How does a small protein grip a surface that is greasy in one patch, charged in the next, and lined with exposed backbone in a third? A binder here has to bury oil against oil, answer each charge, and still pair with a strand. The target is the HPr family phosphocarrier protein from Desulfogranum marinum, and the binder is a nanobody.

Every structure and every binding outcome below comes from computation; none has been measured at the bench.

Target sequence: MSQVIASYNIGNSKGVHGRVATKLAEIALEFDVEVLIEHNGSQVSCDSILDVLSMALVHGSEVQVILSGEKARSALVEIGAVLTAENDP

Starting binder sequence: QVQLVESGGGLVQAGGSLRLSCAASGLTFSDYILGWFRQAPGKEREFVAAIDSDGSTHYADSVKGRFTISRDNSKNTQYLQMNSLKPEDTAVYYCAALRLYSGTPYEPVLYWGQGTQVTVSS

Co-folded model of the target and the binder:
Amino acid sequence: MSQVIASYNIGNSKGVHGRVATKLAEIALEFDVEVLIEHNGSQVSCDSILDVLSMALVHGSEVQVILSGEKARSALVEIGAVLTAENDP
Amino acid sequence: QVQLVESGGGLVQAGGSLRLSCAASGLTFSDYILGWFRQAPGKEREFVAAIDSDGSTHYADSVKGRFTISRDNSKNTQYLQMNSLKPEDTAVYYCAALRLYSGTPYEPVLYWGQGTQVTVSS
Repeated sequence: MSQVIASYNIGNSKGVHGRVATKLAEIALEFDVEVLIEHNGSQVSCDSILDVLSMALVHGSEVQVILSGEKARSALVEIGAVLTAENDP
Repeated sequence: QVQLVESGGGLVQAGGSLRLSCAASGLTFSDYILGWFRQAPGKEREFVAAIDSDGSTHYADSVKGRFTISRDNSKNTQYLQMNSLKPEDTAVYYCAALRLYSGTPYEPVLYWGQGTQVTVSS
């Protein structure tokens, strides 16, 4: 199993809200990867939209994403597009 | 001054084929993860395909078996071969290039092209 860890600053002006959290879960399913988000020592799985929302990630928050699976590197193309975009997916 | 320039878009009848190209200047693709996205009017941007530096690929379910992504590092270019086109493939197609700069964790930088229009008529 390949694993990658990447740092992002949240680009969305509204932070990681419902549409963003839903898209992250969809990407995990699409690429068959596990996606974890870590912020300030707390870590949640993107499979749980409610857990992601509970992190209250705002514009400019620095997060680490931890992806596991055979297509983890390729999934970062879509993860990166979602997390760094200034507008909703 | 990084620039990604798509070409090869146009009007084609359903069932037809198109080949999109994306050439880069200001960066060298060889260590990049490359990809294509598309966006139809009034719809959200959609992932289409990705190819890693080792040549491994991933495709959206809606295009599997019809589209093929490839790269030619000697020409600093990536391609999207689109066969068996359907009207629902109508969109602006954007090429993307992702660099994972060294470090743990990686520090990703994602570059985008300007887009090329693909229109598939029935």

Where does each problem lie? On the target's helices, L76, V77 and A81 form the greasy patch, with R73 and E30 as charged neighbours and K71 in a loop nearby. The strand residues V4 to Y8 offer backbone as well as side chains. In the starting model, the binder's CDR1 and CDR2 face the charged side, while CDR3 covers the greasy patch and the strand.

## D52N, S53N, H58R and P108L

Do D52N, S53N and H58R in CDR2, together with P108L in CDR3, help or hurt? They hurt, by a large predicted margin, and the best design so far stays the starting one. D52 had a salt bridge with the target's R73, and H58 packed on E30 and F31 and hydrogen-bonded to K71. The variant has no reliably modelled interface. A likely factor is charge: D52N gives up the negative partner of R73, and H58R brings a positive group near K71.

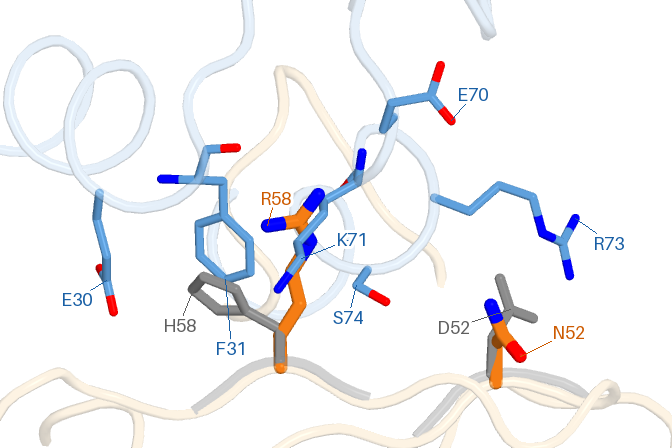
H58R and D52N laid onto the earlier design's pose, old side chains gray, new ones orange, and target residues including E30, K71 and R73 blue. The close-ups each come from a single predicted structure, whose polar contacts are dashed; a bond that most other predictions lack is treated as absent in the text.

## A50L and L98Y

Were the binder to carry A50L in CDR2 and L98Y in CDR3, how would it fare against the best design so far? Likely far worse, so neither mutation is kept. A50 only grazed the target's S74, but L98 lay against L76 and V77. The model cannot settle where the new side chains go. Perhaps the bulkier, more polar tyrosine suits that greasy spot less well, though A50L may share the blame.

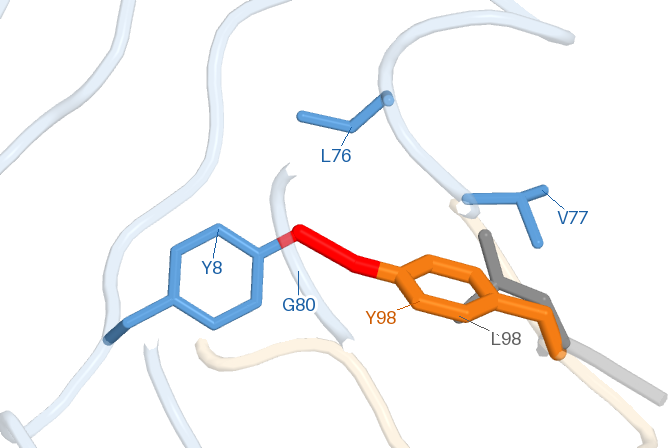
L98Y beside target residues Y8, L76, V77 and G80.

## L98F and Y106Q

Would you expect L98F and Y106Q, both in CDR3, to loosen this binder's hold? Yes, the prediction is that they loosen it greatly, and the best design so far is unchanged. L98 packed on the target's L76 and V77; Y106 packed on V4 and A6 while its backbone paired with I5 and S7. No trustworthy pose replaces these contacts. Glutamine lacks tyrosine's aromatic ring, which may weaken the packing on V4 and A6, but the trial cannot separate that from L98F.

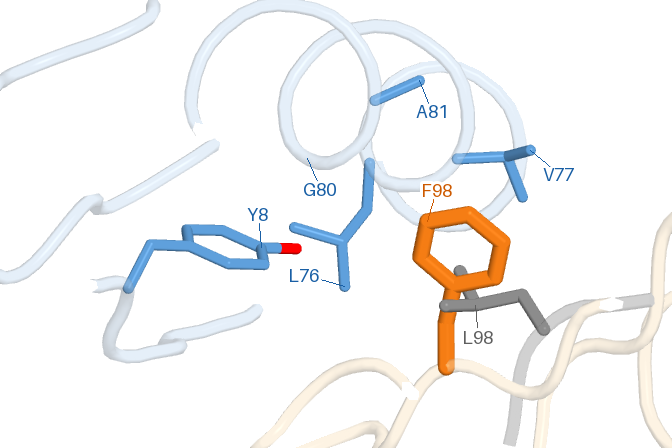
L98F beside target residues Y8, L76, V77, G80 and A81.

## E107R and P108T

What consequence do you predict for E107R and P108T, neighbours in CDR3? Probably stronger engagement, by a plain margin, and both mutations are carried forward. E107 had no steady contact, and R107 now just reaches the target's S7. P108 packed on A6 and Y8; T108 keeps Y8, gives up A6, and its side chain hydrogen-bonds to the backbone of S7. A polar side chain that can bond to the strand plausibly repays the lost packing.

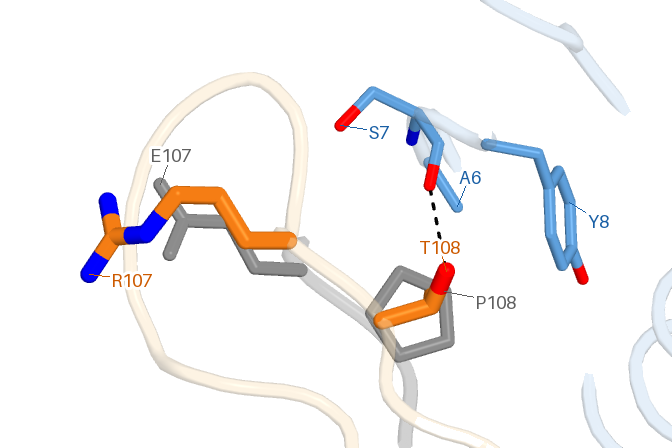
P108T and E107R beside target residues A6, S7 and Y8.

## S53T, T57Y, S102D and T108A

Does the variant with S53T and T57Y in CDR2 and S102D and T108A in CDR3 gain or lose affinity against the best design so far? It is predicted to gain, plainly, and all four mutations are kept. T108's side-chain bond to the target's S7 goes, but A108 pairs with S7 backbone to backbone and still packs on Y8. L98 now reaches Y8 too. Y57 trades a backbone hydrogen bond to K71 for a light touch, T53 still only brushes R73, and D102 meets nothing steadily. The small alanine may simply let the two backbones pair, though four changes came together.

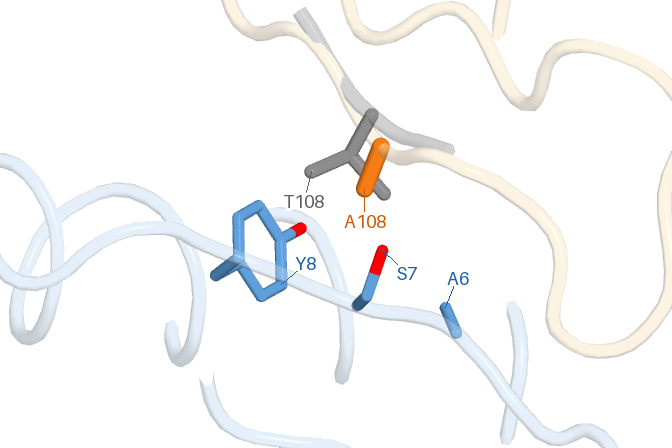
T108A beside target residues A6, S7 and Y8.

## F29I and Y32N

Do F29I and Y32N, both in CDR1, help or hurt? They are predicted to help, plainly, and both are carried forward. Why? The contacts do not say: neither the old residues nor the new ones steadily touch the target.

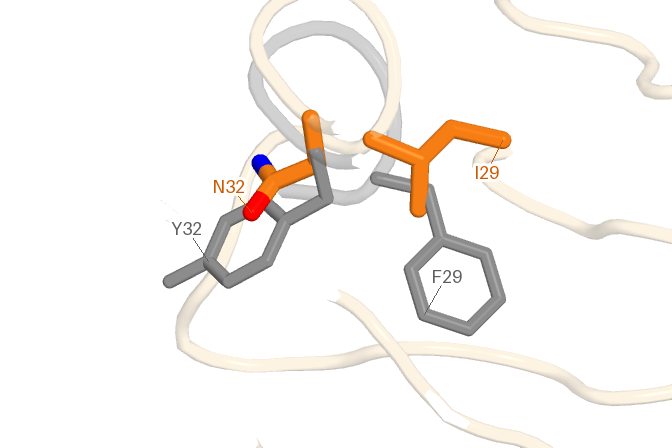
F29I and Y32N in CDR1, with no target residue close enough to be drawn.

## I29F, N32A, Y57T and A108P

Were the binder to carry I29F and N32A in CDR1, Y57T in CDR2 and A108P in CDR3, how would it fare? Likely worse than the best design so far, by a plain margin, so none is kept. There are gains: T57 recovers its backbone bond to the target's K71, P108 adds packing on A6, T53 bonds to R73, and R107 bonds to S7. But A108's backbone pairing with S7 disappears, as do L98's contact with Y8 and L100's with L76. Proline's backbone is less able to hydrogen-bond, which may be part of the cost.

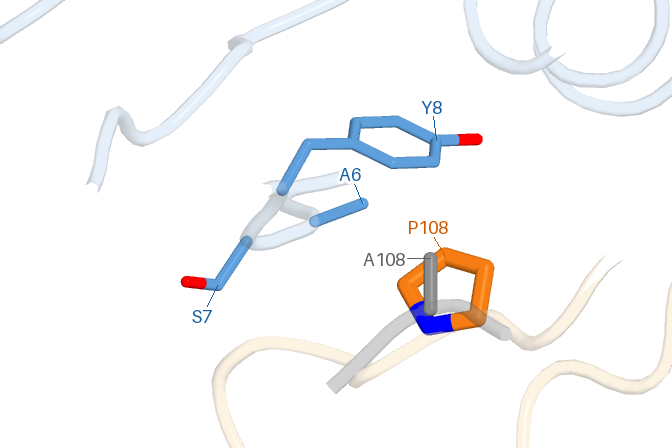
A108P beside target residues A6, S7 and Y8.

## L98G and L100F

Would you expect L98G and L100F, both in CDR3, to loosen the hold? Yes, by a large predicted margin, and the best design so far stands. L98 packed on the target's Y8, L76 and V77, and L100 on L76. The variant's own contacts remain unclear. Glycine has no side chain to fill the greasy patch, a probable loss whatever L100F contributes.

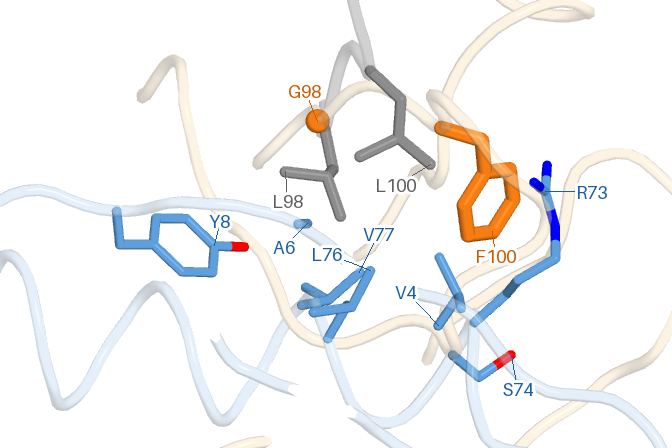
L100F and L98G laid onto the earlier design's pose, near target residues Y8, L76 and V77.

## I33E and H58T

What do you predict for I33E in CDR1 and H58T in CDR2? Probably much weaker engagement, so both are dropped. I33 packed on the target's R73 and V77; H58 hydrogen-bonded to E30 and K71 and packed on F31 between them. The replacement contacts cannot be read with confidence. Threonine is smaller than histidine and may not span that group of residues, while I33E puts a charge where a greasy side chain met V77.

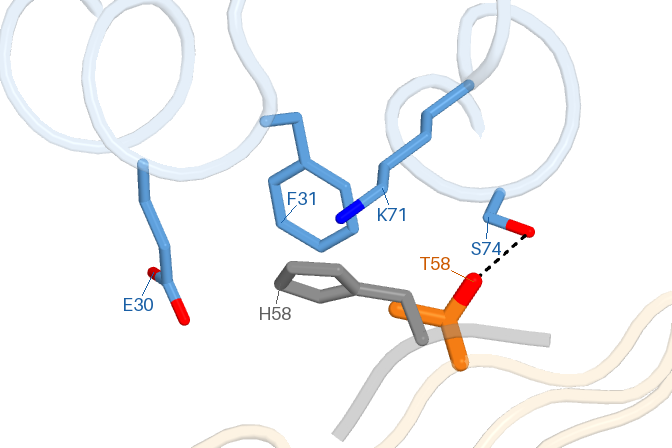
H58T beside target residues E30, F31, K71 and S74.

## A50S, T53I, Y57F and L98N

Does the variant with A50S, T53I and Y57F in CDR2 and L98N in CDR3 gain or lose affinity? It is predicted to lose a great deal, and the best design so far is retained. The three CDR2 residues made only light contact, with the target's S74, R73 and K71 respectively. L98 had the real packing, on Y8, L76 and V77. With no dependable pose, the likeliest suspect is polar asparagine in a greasy patch.

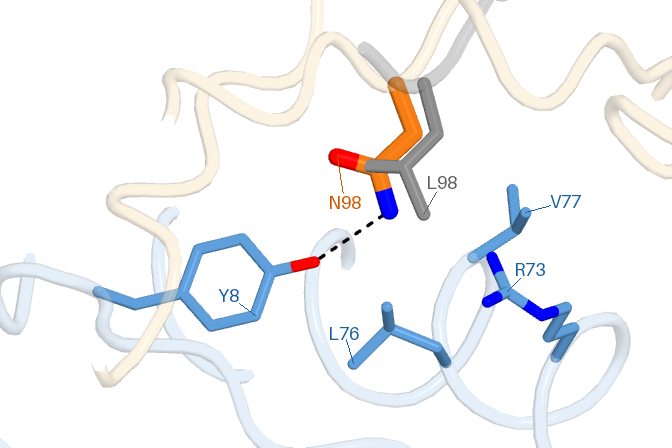
L98N beside target residues Y8, R73, L76 and V77.

## D52E and T53G

Do D52E and T53G, side by side in CDR2, help or hurt? They hurt, with a large predicted drop, and neither is kept. This time the interface can be read. E52 still packs on the target's R73 and gains hydrogen bonds to S74, but the salt bridge is gone; G53 loses T53's slight touch on R73. Glutamate has the same charge as aspartate but is longer, so size, rather than charge alone, may matter here.

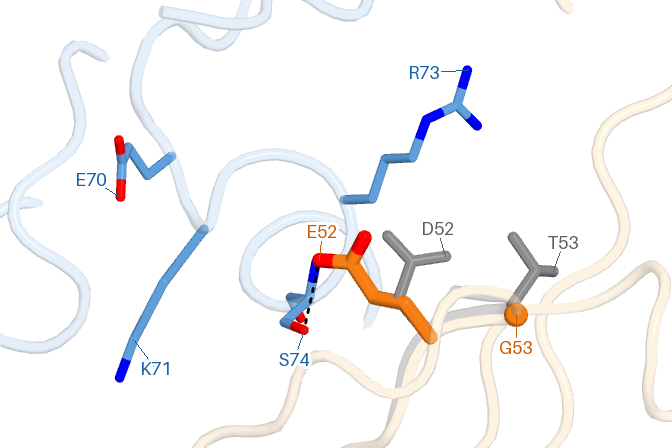
D52E and T53G beside target residues E70, K71, R73 and S74.

## L98N and L100I

Were the binder to carry L98N and L100I in CDR3, how would it fare? Likely far worse than the best design so far, which therefore stays. N98 hydrogen-bonds to the target's Y8 but no longer packs on L76 and V77. I100 still packs on L76. Nearby, Y106 loses its packing on V4 and its backbone pairing with I5. One polar bond probably does not repay the lost greasy contact.

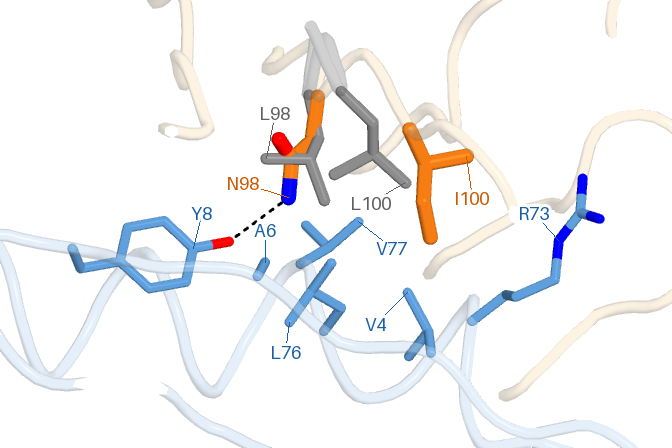
L98N and L100I beside target residues V4, A6, Y8, R73, L76 and V77.

## D52Y and Y57G

Would you expect D52Y and Y57G, both in CDR2, to loosen the hold? Yes, greatly, by prediction, and both are set aside. D52 held the target's R73 through a salt bridge, while Y57 barely met K71. The variant's pose is too uncertain to show what follows. Tyrosine carries no negative charge to answer R73, a reasonable explanation even with Y57G alongside.

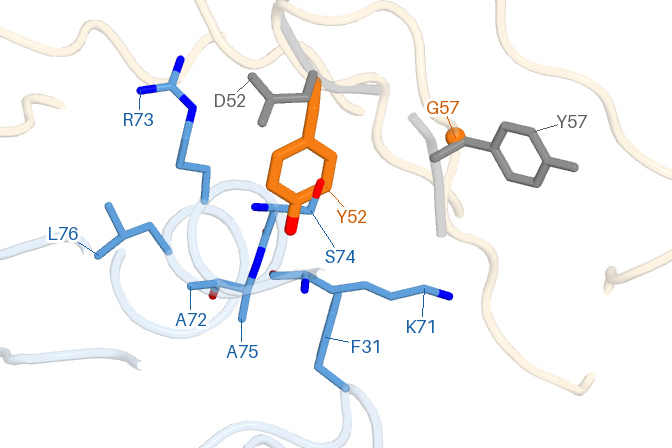
D52Y and Y57G laid onto the earlier design's pose, near target residues K71, R73 and S74.

## Y57H and L110A

What consequence do you predict for Y57H in CDR2 and L110A in CDR3? Probably much weaker engagement, leaving the best design so far in place. H57 touches the target's K71 as lightly as Y57 did. L110 packed on G80 and A81, whereas A110 only grazes T84, and L98 loses Y8. Alanine is probably too small to fill leucine's place.

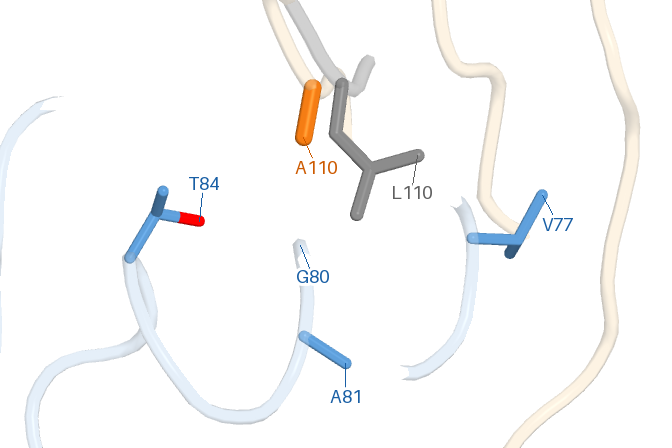
L110A beside target residues V77, G80, A81 and T84.

## I33W, T53E, L98F and P105F

Does the variant with I33W in CDR1, T53E in CDR2 and L98F and P105F in CDR3 gain or lose affinity? It is predicted to lose heavily, and none of the four is kept. I33 and L98 both packed on the target's V77, P105 packed on I5, A6 and Q64, and T53 only skimmed R73. No firm pose emerges. Three bulky aromatic rings may crowd a surface already filled by smaller side chains.

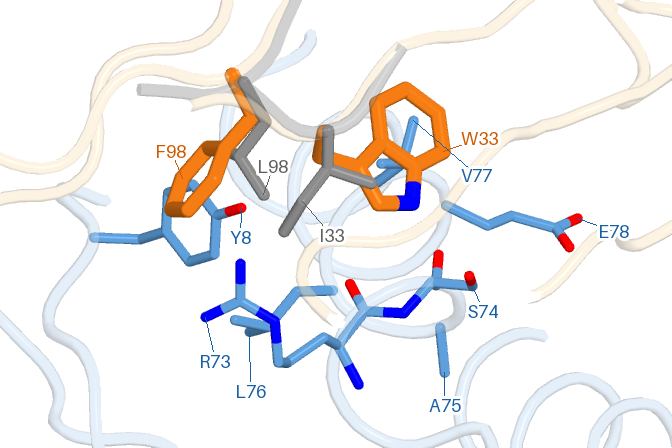
L98F and I33W laid onto the earlier design's pose, near target residues Y8, R73, L76 and V77.

## S56F, L98R, Y106H and R107S

Do S56F in CDR2 and L98R, Y106H and R107S in CDR3 help or hurt? They hurt, by a large predicted margin, so the best design so far remains. L98 packed on the target's Y8, L76 and V77, and Y106 on V4 and A6; S56 and R107 had only slight contacts, with S74 and S7. The new interface is unresolved. L98R sets a positive charge in a greasy patch near the target's own R73, a plausible source of trouble.

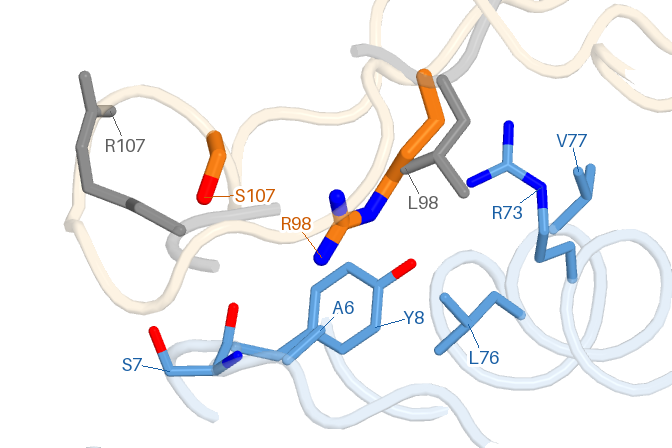
L98R and R107S laid onto the earlier design's pose, near target residues S7, Y8, R73, L76 and V77.

## T53N, L100N, Y106R and R107K

Were the binder to carry T53N in CDR2 and L100N, Y106R and R107K in CDR3, how would it fare? Likely far worse than the best design so far, so all four are rejected. L100 packed on the target's L76 and Y106 on V4 and A6, while T53 and R107 made only faint contact. The model commits to no new arrangement. Polar or charged groups probably serve poorly where L100 and Y106 met greasy residues.

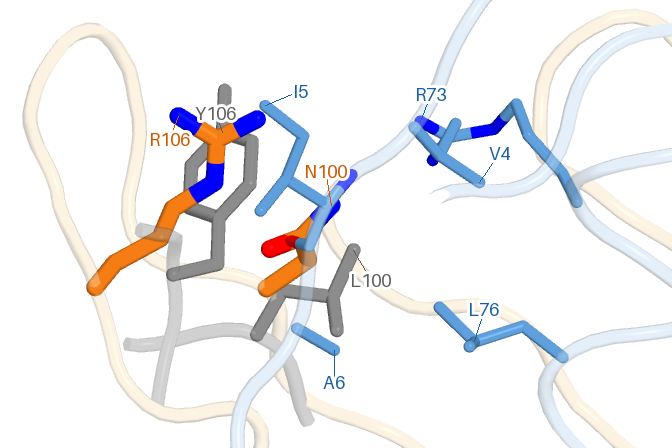
Y106R and L100N beside target residues V4, I5, A6, R73 and L76.

## What this target wants

The overall best is the design that took on F29I and Y32N, and it is predicted to be far better than the start.

Final binder sequence: QVQLVESGGGLVQAGGSLRLSCAASGLTISDNILGWFRQAPGKEREFVAAIDTDGSYHYADSVKGRFTISRDNSKNTQYLQMNSLKPEDTAVYYCAALRLYDGTPYRAVLYWGQGTQVTVSS

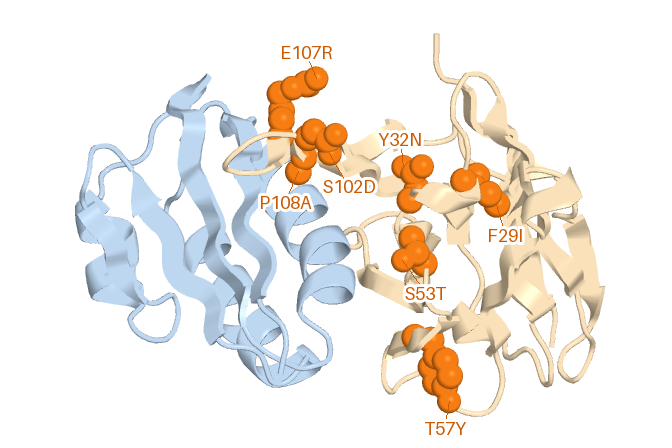
The whole final complex, target pale blue and binder pale orange, with the side chains that differ from the start as orange spheres.

So what do the predictions favor? At 98, keep leucine against the target's Y8, L76 and V77: every aromatic, polar, charged or missing side chain tried there sits in a much weaker variant, though always with companions. Keep greasy side chains at 33, 100 and 110 too, and mind their size.

Facing R73, aspartate at 52 is favored; neutral replacements and even the longer glutamate accompany large losses. Histidine at 58 suits the mixed group of E30, F31 and K71.

Along the strand, tyrosine at 106 offers both packing and backbone pairing. At 108, threonine and then alanine arrive with gains, and the return to proline with a loss, so a residue that can bond to S7 looks preferable. None of these steps was tested alone.

What remains open? Position 57 changes only in company, and the benefit of I29 and N32 has no explanation in the contacts. Avoid, above all, putting polarity or charge into the greasy patch, or trading away the negative partner of R73.